# Designing a minibinder for a Cocleimonas hemerythrin-like protein

The target is a hemerythrin-like domain-containing protein from Cocleimonas.

Target sequence: MHSILKGLQKDHINLAKVLDIMQLQLERIAEGDDVALALMFDASTYIQNYPDMIHHPRENKVFEVFKYRSGDEAEVFKTLIQQHEEMPDVTIKFKRLLNEAINGLGFISREELVKKIQEYIDLEREHMNLEEAVVFPLINKTLEDKDWKLLEELIETESDPLFTDKIEESFKVLYQSISGQAA

Starting binder sequence: SLADRLKKMKGAIKKWFKKLPKKVIDYLKKLDSGDVSGDDLDAEYARLVAEFKAFKKARKKYYKGMRKLNAQ

Co-folded model of the target and the binder:
Amino acid sequence: MHSILKGLQKDHINLAKVLDIMQLQLERIAEGDDVALALMFDASTYIQNYPDMIHHPRENKVFEVFKYRSGDEAEVFKTLIQQHEEMPDVTIKFKRLLNEAINGLGFISREELVKKIQEYIDLEREHMNLEEAVVFPLINKTLEDKDWKLLEELIETESDPLFTDKIEESFKVLYQSISGQAA
Amino acid sequence: SLADRLKKMKGAIKKWFKKLPKKVIDYLKKLDSGDVSGDDLDAEYARLVAEFKAFKKARKKYYKGMRKLNAQ
Repeated sequence: MHSILKGLQKDHINLAKVLDIMQLQLERIAEGDDVALALMFDASTYIQNYPDMIHHPRENKVFEVFKYRSGDEAEVFKTLIQQHEEMPDVTIKFKRLLNEAINGLGFISREELVKKIQEYIDLEREHMNLEEAVVFPLINKTLEDKDWKLLEELIETESDPLFTDKIEESFKVLYQSISGQAA
Repeated sequence: SLADRLKKMKGAIKKWFKKLPKKVIDYLKKLDSGDVSGDDLDAEYARLVAEFKAFKKARKKYYKGMRKLNAQ
């Protein structure tokens, strides 16, 4: 498996850890512990800044090379590329929902808030699962050495701002929560 | 305003997001064809790398601005 594809899978492992933390915070919110909304918002900022803005553009280049090389226009690739275009706006709307809840400005019930948060988490999991289960095996089998060599020169190299030796200050609390969970 | 500038930058980044994958494919077509001279192919590659570097720089500036806006 080429290192680019391993890197994309590593991004998914890291995102899954963030989604797991979000799932735990949702349970606290459902029980009335609204302090949990702050960590949920931090997680959404991570998703905005790395999965939506860095990881998905990496994937789109790999997906387009696959479509060219295979000559096959499988519907799943069209769906995933369309989702990548839409997901940043979905994340922005989700962050707005969380910010309104934090500041007491929303008029939706706790039940509706919990439902909308769960829907966002499920969207991210379902998207990632489709890539891992269907798309990445096809890519691994289809791309040629010349395809990978070109992608190595033209793919984003920015590091994950959360899962790094030098964590950005804004993500320090989120990282500590993930690390405590794993311990 | 910072928010207005970031909205414009987001728009430009979205255009590049769509264009760069297609330009990679255009280069691969020329490489696969064997009909383009090595010198012309090297020149096209250099242009593609320069465009990608410009895109990365614009996106990095956007993320830095978004972090600043979110910290307010």

All structures and binding effects described here come from computer prediction, not from experiments.

## The middle of the binder's first helix

What happens when the binder's Pro21 goes to Met and Lys68 to Glu? Pro21 lies against the target's Lys61 and Glu64, while Lys68, in the second helix, has no steady contact. This candidate is far superior by the score, and both replacements are kept. Met21 touches Glu64 and reaches the target's Leu154, while Glu68 makes no lasting contact. Methionine plausibly adds hydrophobic packing and suits a helix better than proline, though neither replacement is tested alone.

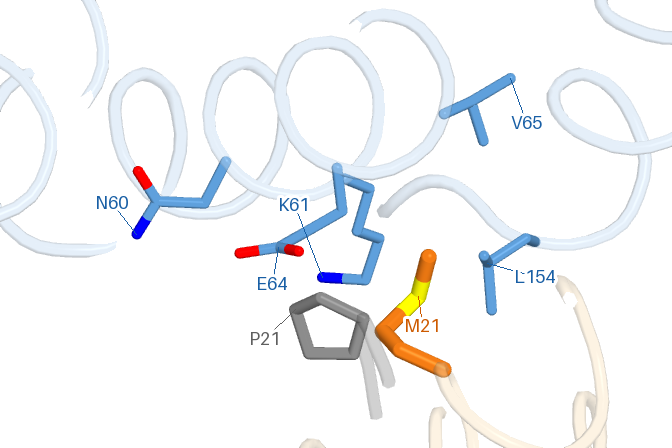
Pro21 to Met near the target's Lys61, Glu64 and Leu154, with the old side chain gray, the new one orange and target residues blue. In every panel, a dashed line is a polar contact in that particular model; the text follows the consensus of the predictions, so the two can differ.

How does Phe17 to Tyr fare? The binder's Phe17 rests on the target's Asn60 and Lys61. The candidate is superior by the score and becomes the best design so far. Tyr17 keeps only Lys61, but along the same helix Met21, Tyr27 and Leu28 gain contacts with the target's Lys61, Leu150 and Val65, respectively. The hydroxyl may suit these polar surroundings and let the helix settle differently, even as the second helix loses some packing.

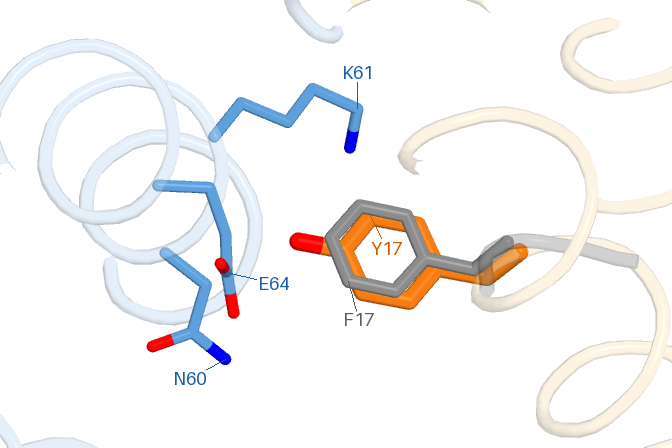
Phe17 to Tyr beside the target's Asn60, Lys61 and Glu64.

## Around the target's Tyr68, Lys146 and Leu150

What does Lys29 to Tyr do? The binder's Lys29 leans on the target's Tyr68. The score is about the same, so lysine stays. Tyr29 also packs against Tyr68 and adds a hydrogen bond involving the backbone, which apparently brings little benefit.

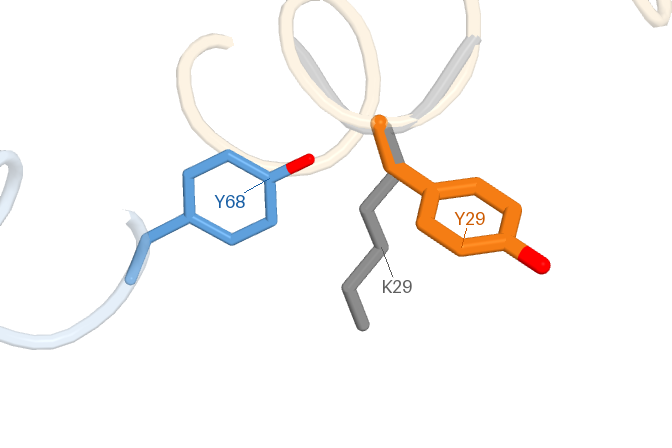
Lys29 to Tyr next to the target's Tyr68.

And Leu31 to Glu? The binder's Leu31 sits against the target's Lys146. This candidate is level with the best design so far and is not adopted. Glu31 only grazes Lys146, so the opposite charges do not form a salt bridge, and the leucine's packing seems dispensable.

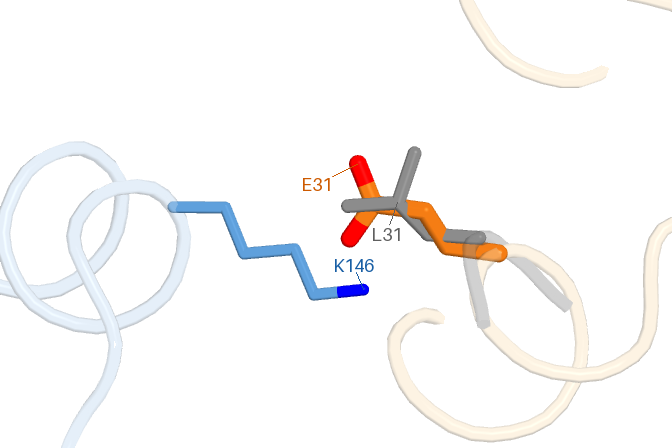
Leu31 to Glu next to the target's Lys146.

What comes of Lys29 to Arg together with Leu48 to Phe? Lys29 contacts the target's Tyr68, and Leu48, in the binder's second helix, just brushes the target's Leu150. The pair is inferior by the score and is dropped. Arg29 keeps Tyr68 and Phe48 packs against Leu150, but the binder's Val49 loses the target's Glu153. The larger ring may shift the second helix, although this candidate cannot separate the two replacements.

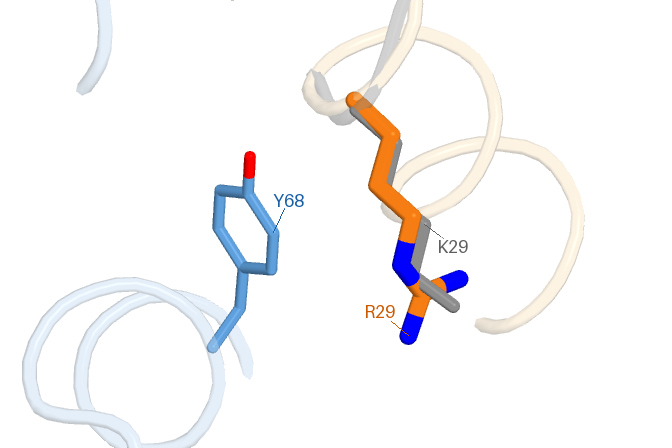
Lys29 to Arg beside the target's Tyr68.

How does the binder respond to Met21 to Ala with Leu28 to Tyr? Met21 lies on the target's Lys61 and Glu64, and Leu28 nestles among its Val65, Tyr68 and Leu150. By the score this candidate is far inferior, and it is set aside. The prediction cannot place the binder with confidence, so no new contacts can be described. Alanine may remove useful packing, tyrosine may be too bulky and polar for the leucine's niche, or both.

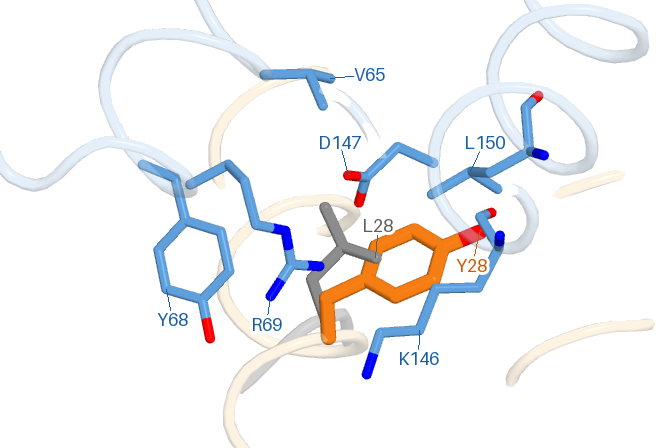
Leu28 to Tyr, with the variant laid onto the earlier design's pose, among the target's Val65, Tyr68, Arg69, Lys146, Asp147 and Leu150.

## From the target's Gln48 to Arg69

What follows from Arg67 to Phe and Asn70 to Arg, near the binder's tail? Arg67 touches the target's Asn49 and forms a salt bridge with Glu168. Asn70 rests on the target's Gln48 and hydrogen bonds to Asn49 and, through a backbone atom, to Lys95. The result is inferior by the score, and neither replacement is kept. Phe67 retains Asn49 but cannot make the bridge, while Arg70 bonds to Gln48 and touches Ile92 in place of the earlier hydrogen bonds. Lost polar pairings at either position could explain the decline.

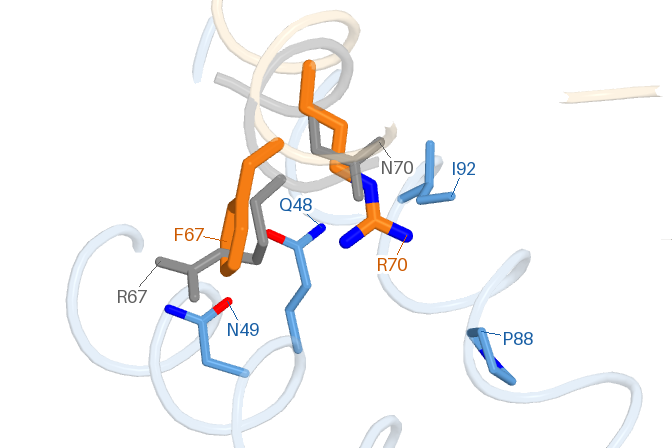
Arg67 to Phe and Asn70 to Arg, with the old binder laid onto the new pose, near the target's Gln48, Asn49, Pro88 and Ile92.

What about reversing a charge with Arg59 to Glu? The binder's Arg59 hydrogen bonds to the backbone of the target's Met53. This candidate proves superior by the score, and Glu59 joins the best design so far. It forms a salt bridge with the target's Lys61. Meanwhile the binder's Met21 regains Leu154 and its Phe52 regains Leu150 and Glu153, though some other contacts lapse. The likely advantage is that a negative charge complements Lys61, where a positive one would be repelled.

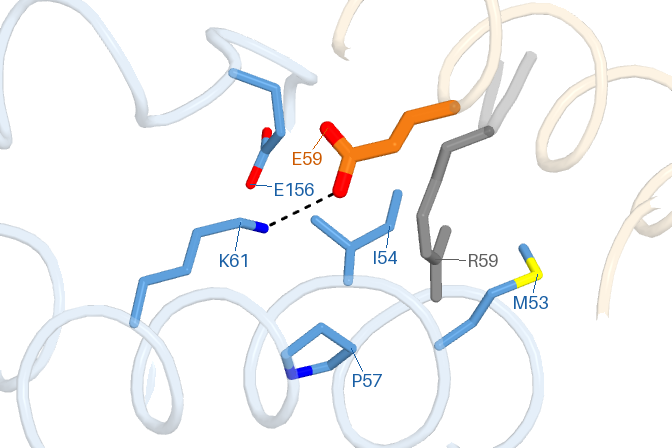
Arg59 to Glu among the target's Met53, Ile54, Pro57, Lys61 and Glu156.

What is the effect of Tyr63 to Phe? The binder's Tyr63 lies across the target's Met53, Ile54 and Glu158. The score hardly moves, and tyrosine remains. Phe63 covers the same residues, suggesting that the hydroxyl contributes little.

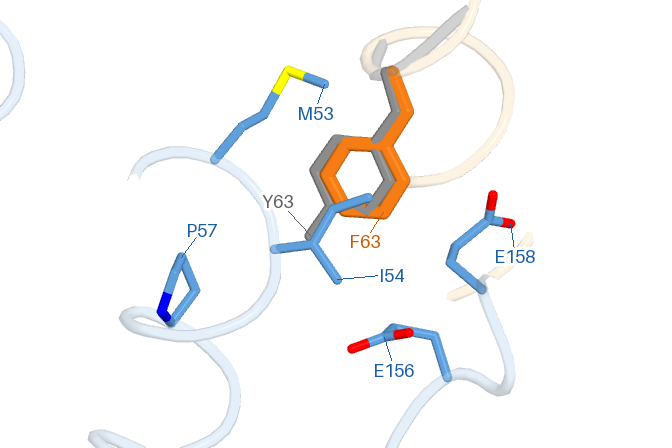
Tyr63 to Phe beside the target's Met53, Ile54 and Glu158.

Where do Asp32 to Ile and Glu59 to Gln lead? Asp32, on the binder's first helix, hydrogen bonds to the target's Tyr68 and forms salt bridges with Arg69 and Lys146, despite the like charge of Glu144 nearby. Glu59 pairs with the target's Lys61. The candidate is far inferior by the score and is discarded. Ile32 merely packs against Tyr68 and Arg69, and Gln59 scarcely reaches Lys61 or Glu156. Losing salt bridges on both helices is the probable cause, though the share of each is unknown.

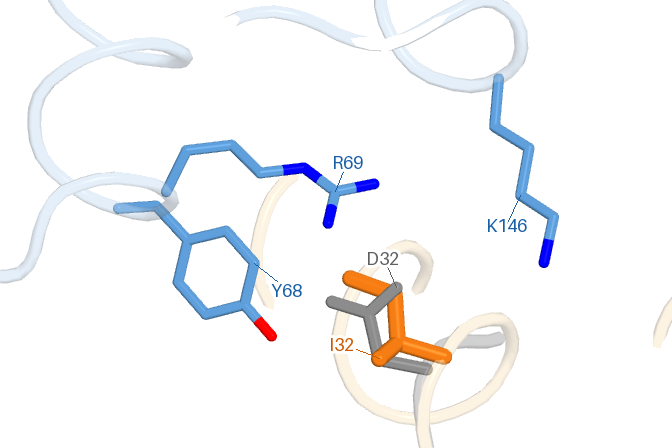
Asp32 to Ile near the target's Tyr68, Arg69 and Lys146.

How does Tyr63 to Arg compare? The binder's tyrosine covers the target's Met53, Ile54 and Glu158. This candidate ties with the best design so far, which stands. Arg63 keeps Met53 and Ile54, touches Glu156 and forms a salt bridge with Glu158. Its long chain seems to substitute for the ring, while the bridge may gain little because water competes for both charges.

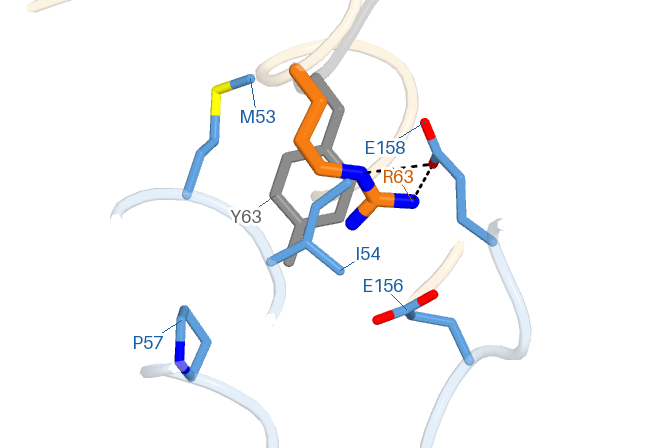
Tyr63 to Arg beside the target's Met53, Ile54, Glu156 and Glu158.

What happens with Lys29 to Phe? The binder's Lys29 still rests on the target's Tyr68. There is no real difference by the score, and the replacement is not kept. Like tyrosine, Phe29 packs against Tyr68 and makes a hydrogen bond involving the backbone. This contact appears to need neither a charge nor a ring.

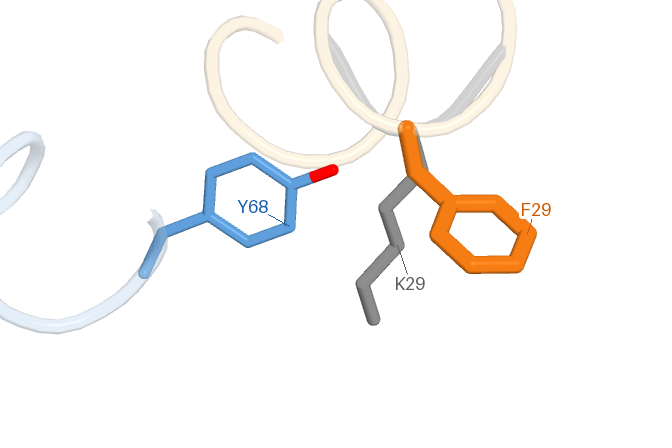
Lys29 to Phe next to the target's Tyr68.

## Along the binder's second helix

What does Leu48 to Phe do alone? The binder's Leu48 has only a glancing contact with the target's Leu150. The candidate comes out inferior by the score, so leucine stays. Phe48 packs against Leu150, but the binder's Tyr27 and Phe52 both lose that residue, and Phe52 also loses Glu153. The ring probably crowds its neighbors, and it may account for the earlier decline alongside Arg29.

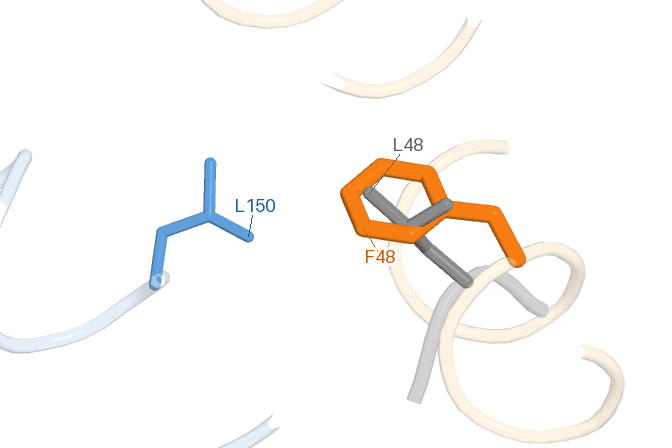
Leu48 to Phe beside the target's Leu150.

How do Lys56 to Gly and Glu59 to Asn work together? The binder's Lys56 hydrogen bonds to the backbone of the target's Glu153 and lies along Leu154 and Glu156, while Glu59 bridges to Lys61. By the score the pair is inferior, and it is left behind. Gly56 makes no steady contact, and Asn59 only skims Glu156. Either loss could matter, as could glycine's tendency to loosen a helix.

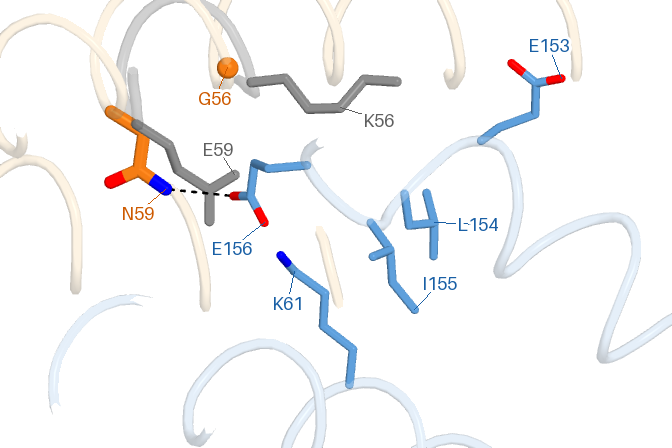
Lys56 to Gly and Glu59 to Asn near the target's Lys61, Glu153, Leu154 and Glu156.

What if Leu48 to Phe is combined with Lys56 to Asp? Leu48 grazes the target's Leu150, and Lys56 runs along its Glu153, Leu154 and Glu156. This candidate is far inferior by the score and goes no further. Phe48 packs against Leu150 and Leu154. Asp56 gains a salt bridge with Lys61, but loses the backbone hydrogen bond and sits close to the negative Glu156. The drop exceeds that for Phe48 alone, so aspartate seems to add a cost, plausibly through repulsion.

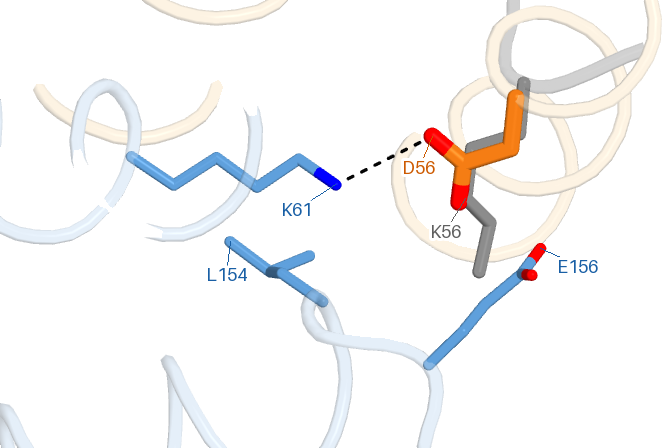
Lys56 to Asp, with the old binder laid onto the new pose, near the target's Lys61, Leu154 and Glu156.

What results from Tyr45 to Phe with Lys56 to Ile? The binder's Tyr45 touches the target's Leu150, and Lys56 has its backbone bond to Glu153 and contacts with Leu154 and Glu156. The combination is inferior by the score and is not carried forward. Phe45 keeps Leu150 and adds Glu153, whereas Ile56 retains only Glu156. Lysine's reach and charge may be missed, as with glycine and aspartate, but Phe45 could also contribute.

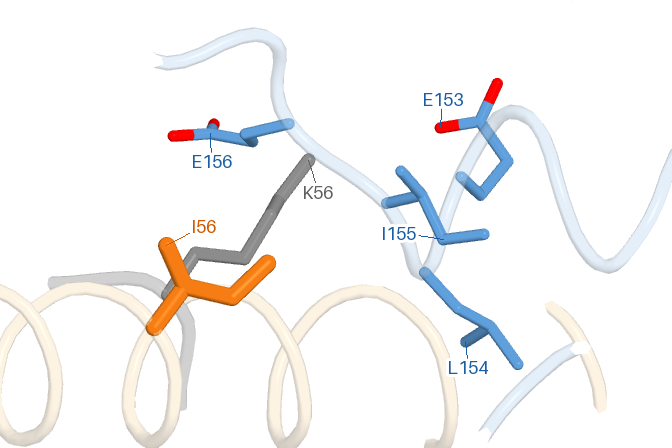
Lys56 to Ile beside the target's Glu153, Leu154, Ile155 and Glu156.

How do Phe55 to Trp and Asn70 to Ser fare? The binder's Phe55 lightly contacts the target's Lys61, and Asn70 hydrogen bonds with its Gln48, Asn49 and Lys95. The candidate is far inferior by the score, and both replacements are dropped. Trp55 packs against Lys61, while Ser70 keeps only the Gln48 bond. The binder's Met21 loses Leu154, and its Phe52 loses Leu150 and Glu153. Tryptophan's bulk may displace the helices, or serine may anchor the tail less well.

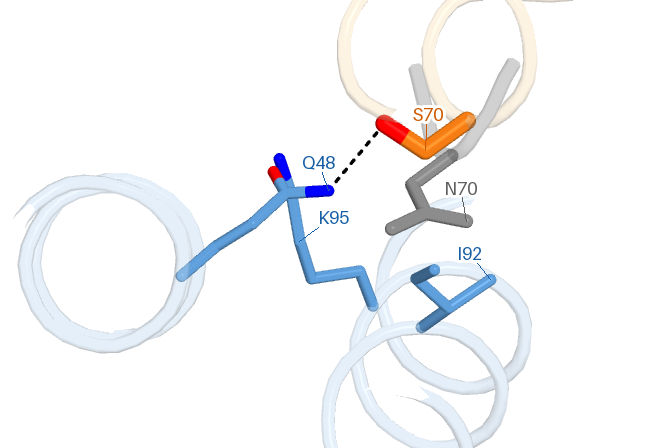
Asn70 to Ser, with the old binder laid onto the new pose, near the target's Gln48, Ile92 and Lys95.

## The whole interface

The best design overall carries Phe17 to Tyr, Pro21 to Met, Arg59 to Glu and Lys68 to Glu. It is far superior to the start by the score, and its interface is predicted with confidence.

Final binder sequence: SLADRLKKMKGAIKKWYKKLMKKVIDYLKKLDSGDVSGDDLDAEYARLVAEFKAFKKAEKKYYKGMRELNAQ

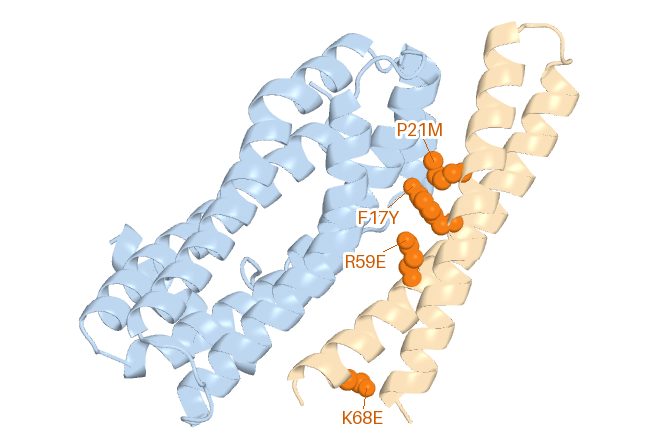
The final complex, with the target pale blue, the binder pale orange and side chains that differ from the start as orange spheres.

What does this target want from a binder? The predictions favor hydrophobic side chains of fitting size over the target's Val65, Tyr68, Leu150 and Leu154, supplied mainly by the binder's Met21, Val24, Leu28 and Phe52. At the target's Lys61 they favor tyrosine at binder position 17 and glutamate at 59, the two gains shown by single replacements.

They also favor keeping the binder's polar anchors, although these are only changed in pairs: Asp32 facing Arg69 and Lys146, Lys56 along Glu153 and Glu156, Arg67 near the target's acidic residues, and Asn70 at Gln48 and Asn49. Binder positions 29, 31 and 63 tolerate the single replacements tried, without gain.

The predictions argue against phenylalanine at binder position 48 and an acid at 56. Less certainly, they argue against shrinking Met21, enlarging Leu28 or Phe55, and neutralizing Asp32 or Glu59.